Side-chain replacements in a nanobody designed against a DUF4406 domain-containing protein

The target was a DUF4406 domain-containing protein from Comamonadaceae, possibly a single domain of the full protein. Its site comprised a largely nonpolar stretch of strand with neighbouring loops and helices. All structures and effects on binding were computational judgements from a predicted interface, and none was measured.

Target sequence: MSGRIYIAGPMTGLPDLNFPAFHAEAQRLRAAGWHVENPAEINPDPAAGWEACMRKDIARLVLCDAICLLPGWSRSRGASIEHFVAVHLGLAVIYHEPPTAQALQFSRSI

Starting nanobody (VHH) sequence: EVQLVESGGGLVQAGGSLRLSCVASGITVINANMAWYRQPPGNERDWVATIARRAIIYADSVKGRFTVSRDNAKNTLYLQMNSLEPEDTATYYCWDALHEIWGQGTLVTVSS

The predicted pose of the binder on its target:
């Protein structure tokens, strides 16, 4: 039985804020039976401020059973924060790309 | 010092079974956020399964064939692999999310 999963990944500076990648992953996870928390659906307005979006995102994340990390997450401040929270709250962690030690160290520095 | 040591790999015929072990030291496996990954020859490391306090999750390619479990007394994470296929040939790695550490890997070869 699948539970609730949060999608984390880079948005800022990418084409279309990387929304297509988030939506594709949400579709895949829903087809697998997950209840998906998708930041591109939580915060669809690109004009909303970063802090306001992060507040909504973290509120959803902390109720999840799992986090799914898209490629490039370690170079995103928002995704790095969410990853740190998820690990320390004991959420199951799924990486699309297993992190290198360098990527993990970089994610902690930003 | 946190250390993860995998074992139990080897050569097995298609349709066979193997159980991999990941012995942890410096941490306890109880409620730990841990995972199995695999790296097929010449390919990238792919996620296999994750076990955390409230969830056990499997990649679609292994659902129904692989099972993750813990033995708290032996401080060991297991991967029971059944109905093995040649495509399961890979080096299998244990991962601990909190300490961000990999084991050294154990090679599984599935012959046809």
């Amino acid at each position: 039985m699948s539970g609730r999963i949060y999608i984390a990944g880079p948005m800022t500076g990418l084409p279309d804020l990387n929304f297509p990648a988030f939506h594709a992953e949400a579709q895949r996870l829903r087809a697998a039976g997950w209840h998906v928390e998708n930041p591109a659906e939580i915060n669809p307005d690109p004009a909303a401020g970063w802090e306001a979006c992060m507040r909504k995102d973290i509120a959803r994340l902390v109720l999840c059973d799992a986090i799914c990390l898209l490629p490039g997450w370690s170079r995103s401040r928002g995704a790095s924060i969410e990853h740190f929270v998820a690990v320390h709250l004991g959420l199951a962690v799924i990486y699309h790309e297993p992190p290198t030690a360098q990527a993990l160290q970089f994610s902690r520095s930003i | 010092e946190v250390q993860l040591v995998e074992s139990g790999g080897g050569l097995v015929q298609a349709g066979g079974s193997l159980r991999l072990s990941c012995v942890a030291s410096g941490i306890t496996v109880i409620n730990a956020n841990m995972a199995w990954y695999r790296q097929p020859p010449g390919n990238e490391r792919d996620w296999v399964a994750t076990i955390a306090r409230r969830a056990i999750i499997y990649a679609d390619s292994v659902k129904g064939r692989f099972t993750v479990s813990r033995d708290n007394a032996k401080n060991t994470l297991y991967l029971q692999m059944n109905s093995l296929e040649p495509e399961d040939t890979a080096t299998y790695y244990c991962w601990d999310a909190l300490h961000e550490i990999w084991g050294q890997g154990t090679l599984v070869t599935v012959s046809s």

Residues were numbered sequentially along each chain, without an antibody numbering scheme. Each design was made from, and compared with, the best design up to that point, called the parent.

Design 1. Here L98M raised predicted binding. In the binder's CDR3, Met98 lay against target Val87 and His88, as leucine had, and its flexible chain may have fitted this helical surface better. Binder Arg54 also gained a salt bridge to target Asp65, along with packing and a backbone hydrogen bond to target Gly90. The replacement was carried forward.

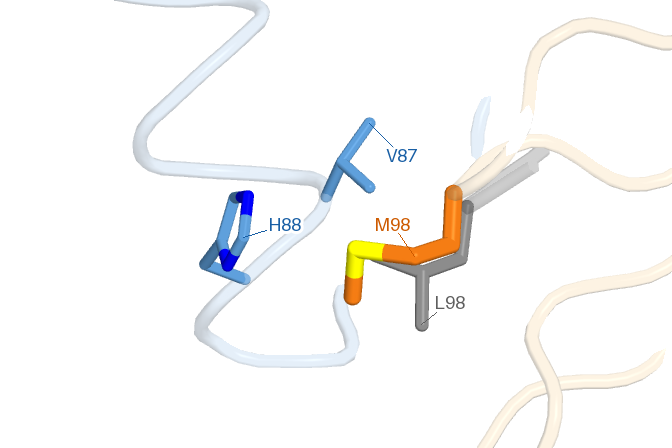
L98M beside target Val87 and His88, with the old side chain in gray, the new one in orange and target residues in blue. These views use one predicted model apiece and draw its polar contacts as dashes; some don't hold up in repeat predictions, and the text doesn't count them.

Design 2. The N33Y+I57V change was predicted to hurt binding severely. In the parent, CDR1 Asn33 hydrogen-bonded to the backbone of target Leu91, and CDR2 Ile57 rested on target Trp34, Ala92 and Ile94. The variant could not be placed reliably, so its contacts were unknown, and neither replacement could be blamed alone.

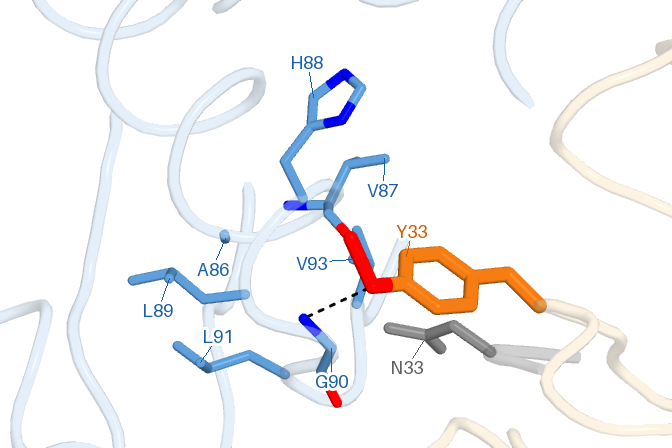
N33Y with target residues Ala86 to Leu91 and Val93.

Design 3. Following M98W+E100Q, the target was expected to be bound far more weakly than by the parent. Binder Met98 had covered target Val87 and His88, while CDR3 Glu100 had touched target Leu104 and formed a salt bridge with target Arg108. No dependable binding orientation emerged. Added bulk, lost charge or both may have been responsible.

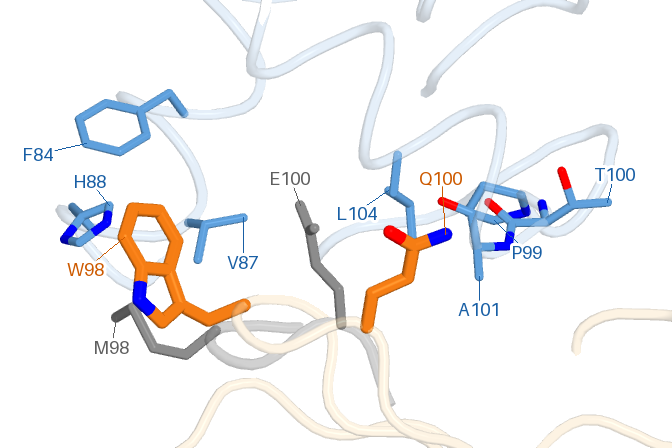
M98W+E100Q overlaid on the parent's pose, near target Val87, His88, Pro99 and Leu104.

Design 4. A52T weakened modelled binding to the target. This CDR2 position still touched target Ala92, but binder Thr50 and Arg54 lost their hydrogen bonds to the backbone of target Val93 and Gly90, respectively, and binder Tyr37 left target Pro98. Threonine branches close to the main chain and may have nudged its neighbours out of position.

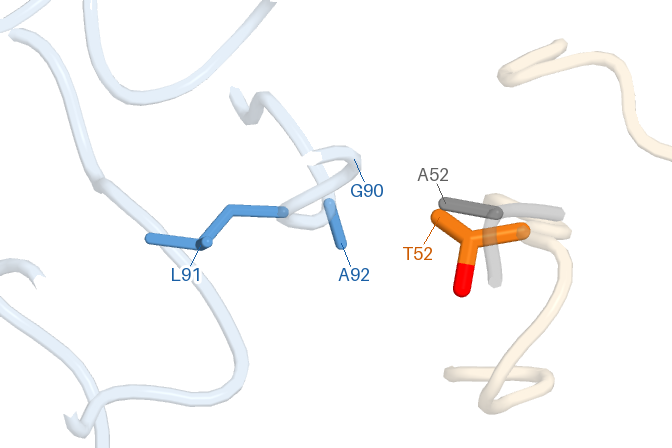
A52T beside target Gly90, Leu91 and Ala92.

Design 5. Here R53K+A55M raised computed binding. In CDR2, Ala55 had only grazed target Asp65 and Ala92, whereas Met55 settled against both and reached target Trp34. Binder Lys53 merely brushed target Gly90, lacking arginine's hydrogen bond to the backbone of target Leu89, and binder Arg54 lost the contacts gained in design 1. The new packing plausibly outweighed these losses, although neither replacement was tested alone. Both were carried forward.

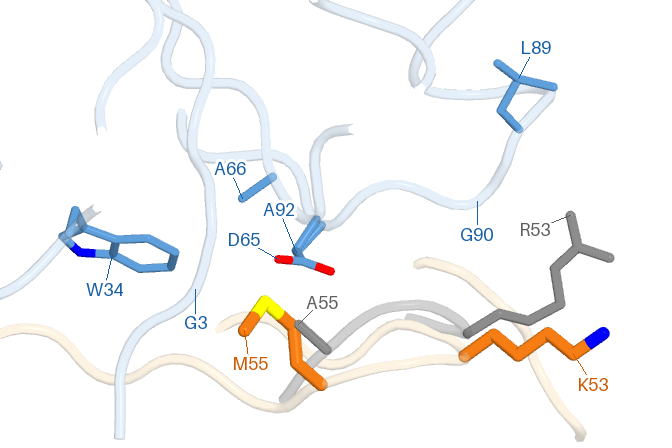
R53K+A55M with target Trp34, Asp65, Leu89, Gly90 and Ala92.

Design 6. The E100F change greatly hurt predicted binding. Binder Phe100 kept contact with target Leu104 and added target Trp73, His83, Pro99 and Ala103, but the salt bridge to target Arg108 disappeared. Framework contacts with target Pro98 and Pro99 also changed. Broader packing apparently did not compensate for the charge pair.

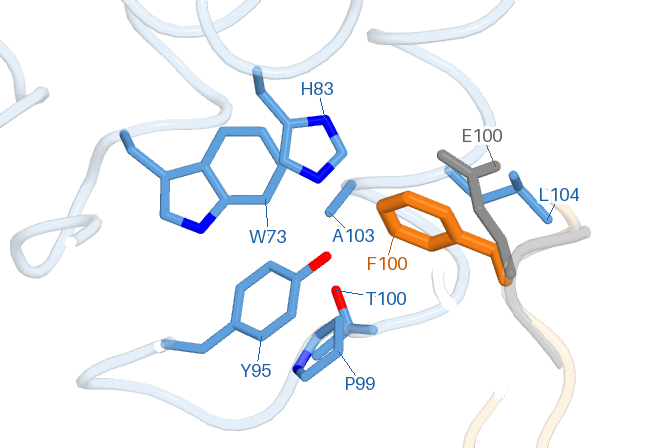
E100F among target Trp73, His83, Pro99, Ala103 and Leu104.

Design 7. Following M98R, the target was predicted to be bound less well than by the parent. Binder Arg98 retained methionine's contact with target Val87 but lost target His88. A charged tip probably suited this patch less well than a nonpolar one.

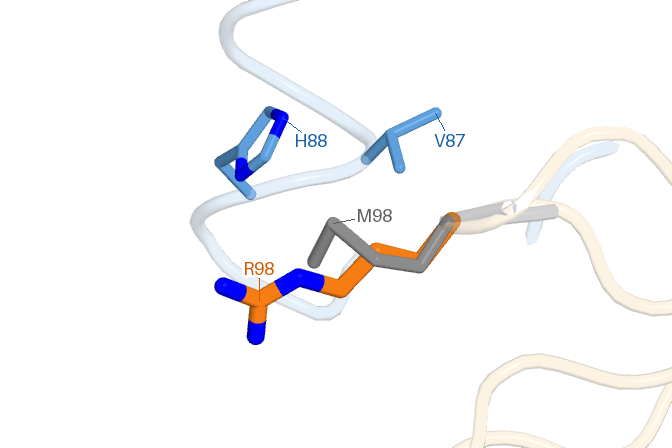
M98R beside target Val87 and His88.

Design 8. A97N weakened computed binding to the target. In CDR3, Ala97 had rested on target Val87, whereas Asn97 met target Val93. Neither valine side chain could offer a hydrogen bond, which may have made a larger, polar group costly there.

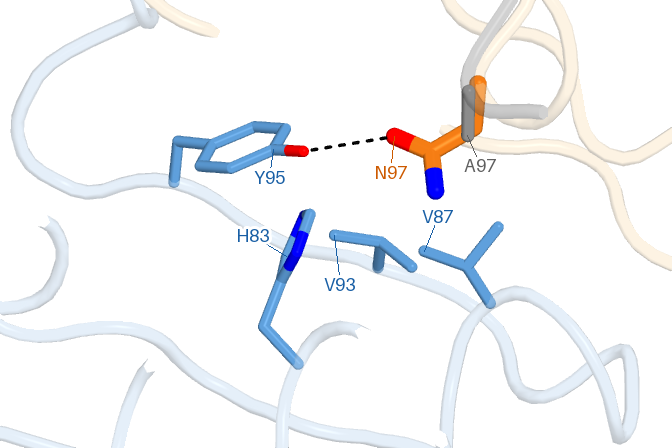
A97N with target His83, Val87, Val93 and Tyr95.

Design 9. Here A52N raised predicted binding substantially. Binder Asn52 preserved alanine's contact with target Ala92 and added a hydrogen bond to the backbone of target Gly90, although binder Ile57 lost target Ala92. Unlike threonine, asparagine branches farther out, and its amide seemed able to reach the target loop without crowding the strand. This design became the parent.

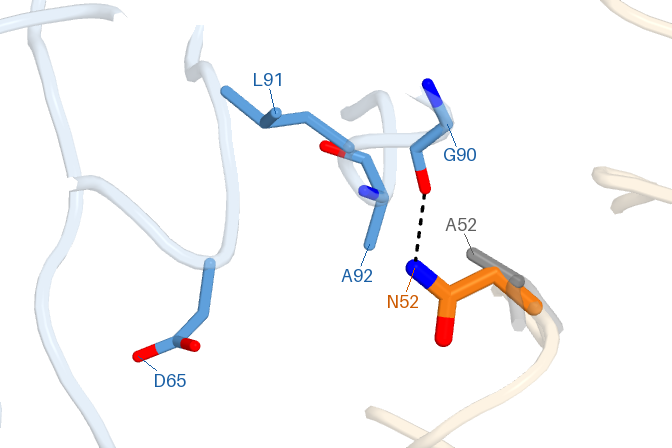
A52N near target Asp65, Gly90, Leu91 and Ala92.

Design 10. The T50P+I57T change was expected to hurt binding badly. The parent's CDR2 Thr50 touched target Ala92 and hydrogen-bonded to the backbone of target Val93, while its Ile57 lay against target Trp34 and Ile94. The variant's position on the target was uncertain. Proline removed a hydroxyl and could have distorted the backbone, and Thr57 offered less nonpolar surface, but these effects were not separated.

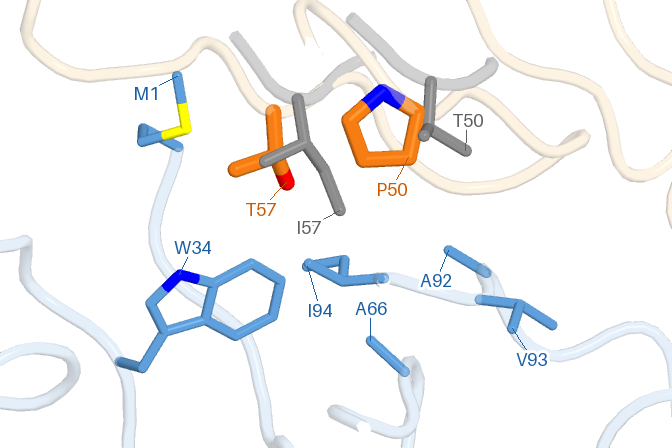
T50P+I57T with target Trp34, Ala92, Val93 and Ile94.

Design 11. Following T50S+E100M, modelled binding was far poorer than the parent's. Binder Ser50 only skimmed the target strand, without threonine's hydrogen bond, and binder Arg45, Asn52 and Ile57 each lost packing. Binder Met100 touched target His83, Pro99, Leu104 and Ser107 but could not form the salt bridge with target Arg108. Either replacement could have caused the decline.

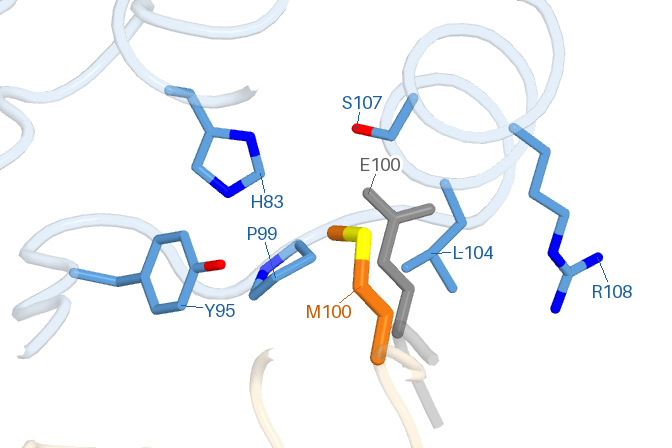
E100M among target His83, Pro99, Leu104, Ser107 and Arg108.

Design 12. A97G sharply weakened predicted binding to the target. In this parent, Ala97 made only glancing contact with target Val87 and Val93, and glycine still brushed the former. So small a difference in contacts did not explain the result, though glycine may have loosened CDR3.

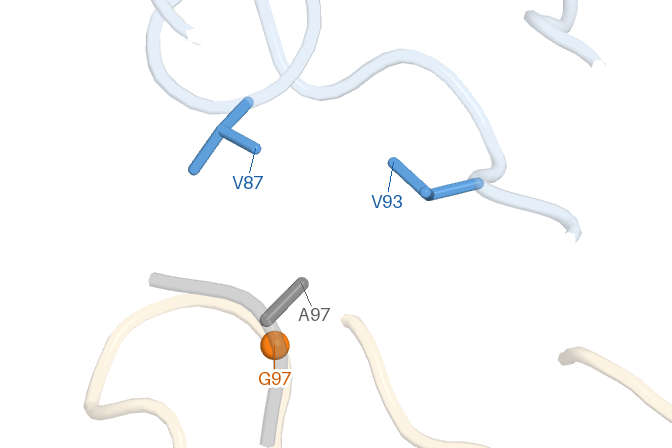
A97G beside target Val87 and Val93.

Design 13. Here E100Y greatly lowered computed binding. Binder Tyr100 lay against target His83 and Leu104 and hydrogen-bonded to the histidine, but gave up glutamate's salt bridge to target Arg108. As with phenylalanine, the negative charge appeared to be worth more than the new contacts.

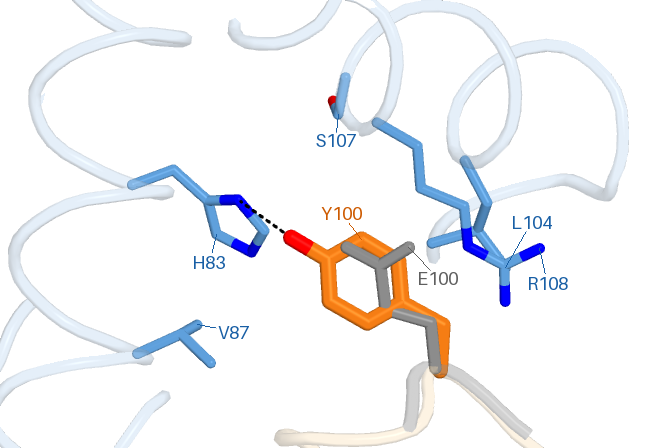
E100Y with target His83, Leu104 and Arg108.

Design 14. The N33T+N52G change hurt modelled binding severely. Binder Thr33 kept the hydrogen bond to the backbone of target Leu91 and added contact with target Ala92 and Val93. Binder Gly52 lost the hydrogen bond to target Gly90 and hardly reached the surface. Although binder Lys53 and Ile57 gained contacts, binder Tyr37 lost target Tyr95, and binder Trp102 lost target Pro98. Removal of the Asn52 amide was a plausible cause but was not isolated here.

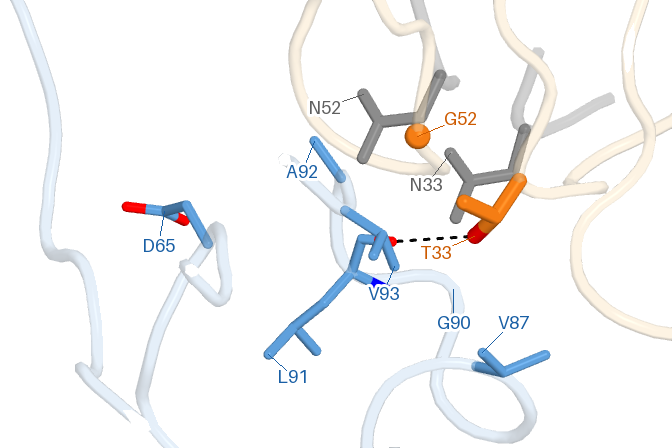
N33T+N52G near target Gly90, Leu91, Ala92 and Val93.

Design 15. Following N33V, the target was expected to be bound much less well than by the parent. Binder Val33 pressed against target Gly90 and Leu91, but its side chain could not reproduce asparagine's hydrogen bond to the latter's backbone. This suggested that the position needed a polar partner for the target's main chain.

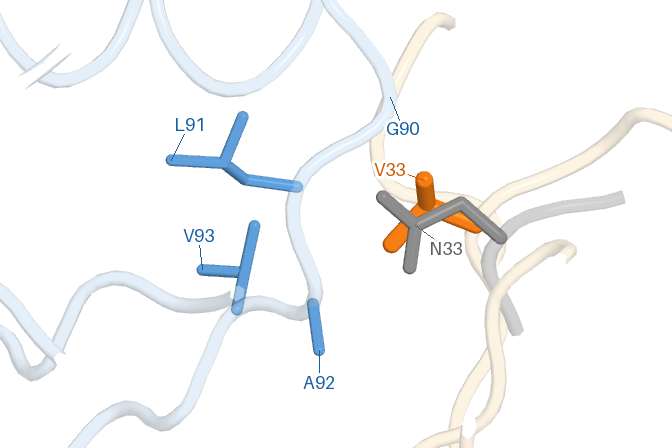
N33V beside target Gly90, Leu91, Ala92 and Val93.

Design 16. T50L greatly weakened predicted binding to the target. Binder Leu50 touched target Ala92 and Ile94 but lacked the hydrogen bond to the backbone of target Val93. Binder Tyr37, Asn52 and Ile57 also lost packing, as though the larger side chain had held its neighbours away from the strand.

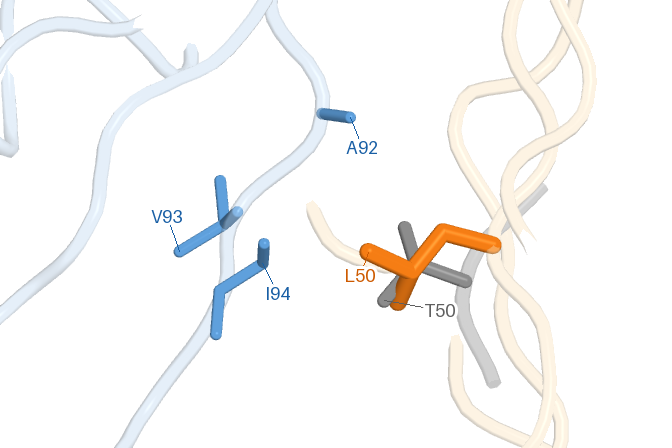
T50L with target Ala92, Val93 and Ile94.

Design 17. Here N33D+M98K lowered computed binding steeply. The nanobody shifted on the target, and its Asp33 lost the hydrogen bond to target Leu91 without finding a stable partner. Binder Lys98 left target Val87 and His88 and made a backbone hydrogen bond with target Arg108, while binder Thr50 came off the strand. Either new charge might have disfavoured the original arrangement.

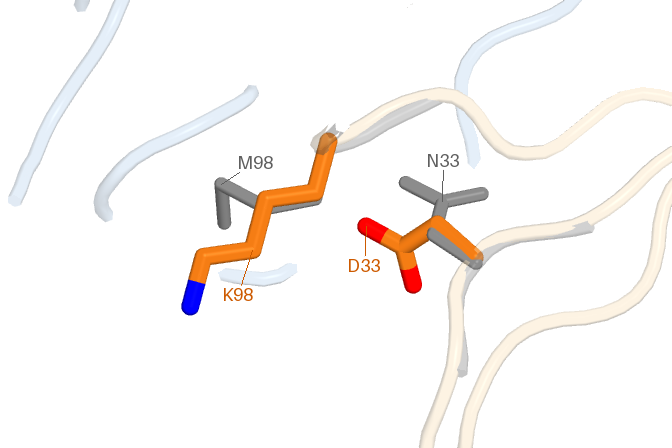
N33D+M98K with the parent overlaid on the new pose and no target residue near enough to be drawn.

Design 18. The R54K change was roughly neutral for predicted binding. In CDR2, Arg54 had no consistent target contact in this parent, whereas Lys54 formed a salt bridge with target Asp65. Such a pair can add little when water competes for both charges, as may have happened here. The parent was retained.

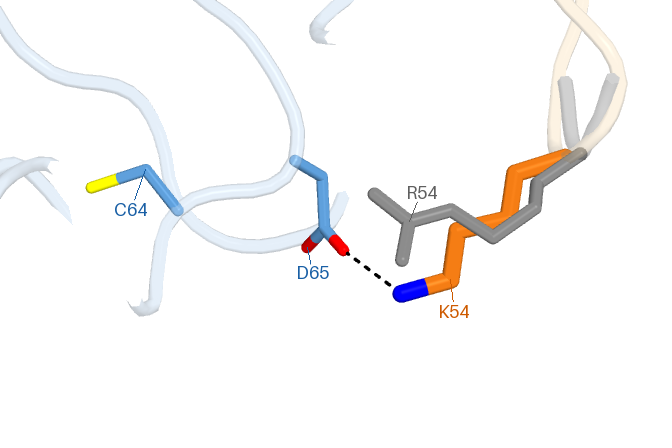
R54K beside target Cys64 and Asp65.

Design 19. Following N33M+N52W, expected binding fell far below the parent's. Binder Asn33 and Asn52 had hydrogen-bonded to the backbone of target Leu91 and Gly90, respectively. No trustworthy placement was obtained for the variant. Larger, mostly nonpolar side chains probably suited this loop poorly, though their separate contributions were unknown.

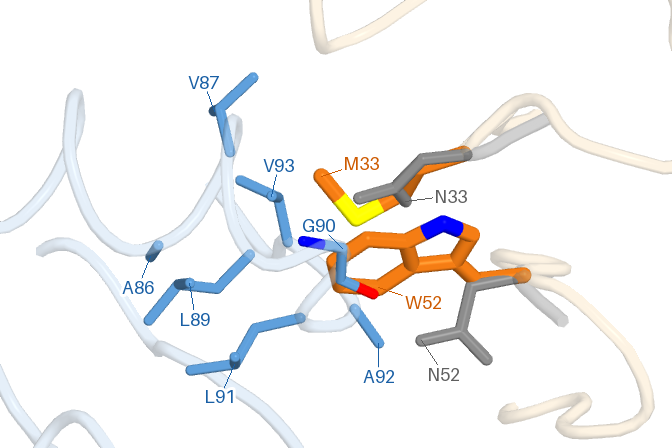
N33M+N52W overlaid on the parent's pose, near target Gly90, Leu91, Ala92 and Val93.

The best design overall was design 9, which carried L98M+R53K+A55M+A52N. Its interface was modelled with confidence, and it was predicted to bind far better than the starting nanobody.

Final sequence: EVQLVESGGGLVQAGGSLRLSCVASGITVINANMAWYRQPPGNERDWVATINKRMIIYADSVKGRFTVSRDNAKNTLYLQMNSLEPEDTATYYCWDAMHEIWGQGTLVTVSS

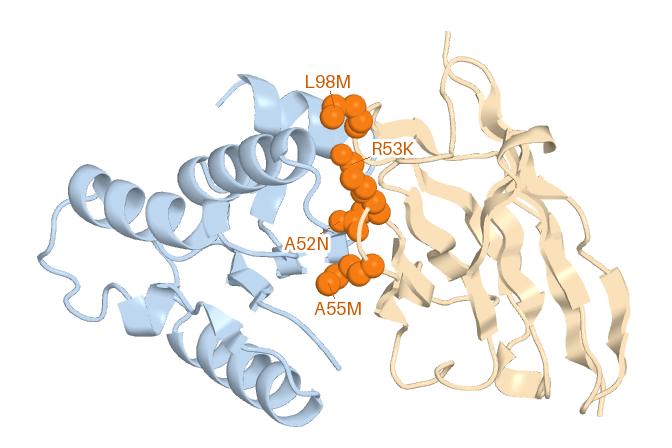
The whole final complex, with the target in pale blue, the binder in pale orange and side chains differing from the start as orange spheres.

Taken together, the predictions favoured compact, neutral polar side chains facing the target's backbone: binder Asn52, Asn33 and Thr50, hydrogen-bonded to target Gly90, Leu91 and Val93, respectively. Around these they favoured nonpolar packing, with binder Met55 and Ile57 on target Trp34 and binder Met98 on target Val87 and His88. They also favoured alanine at binder position 97 and glutamate at 100, the latter paired with target Arg108. Binder Tyr37, Arg45, Trp47, Trp95 and Trp102 covered target Ile94, Tyr95, Pro98 and Pro99 but were never varied.

The predictions argued against nonpolar replacements at binder positions 33 and 50, threonine at 52, glycine or asparagine at 97, arginine at 98 and aromatic rings at 100. In general, they disfavoured giving up the three central hydrogen bonds or the Glu100 salt bridge, even in exchange for more packing.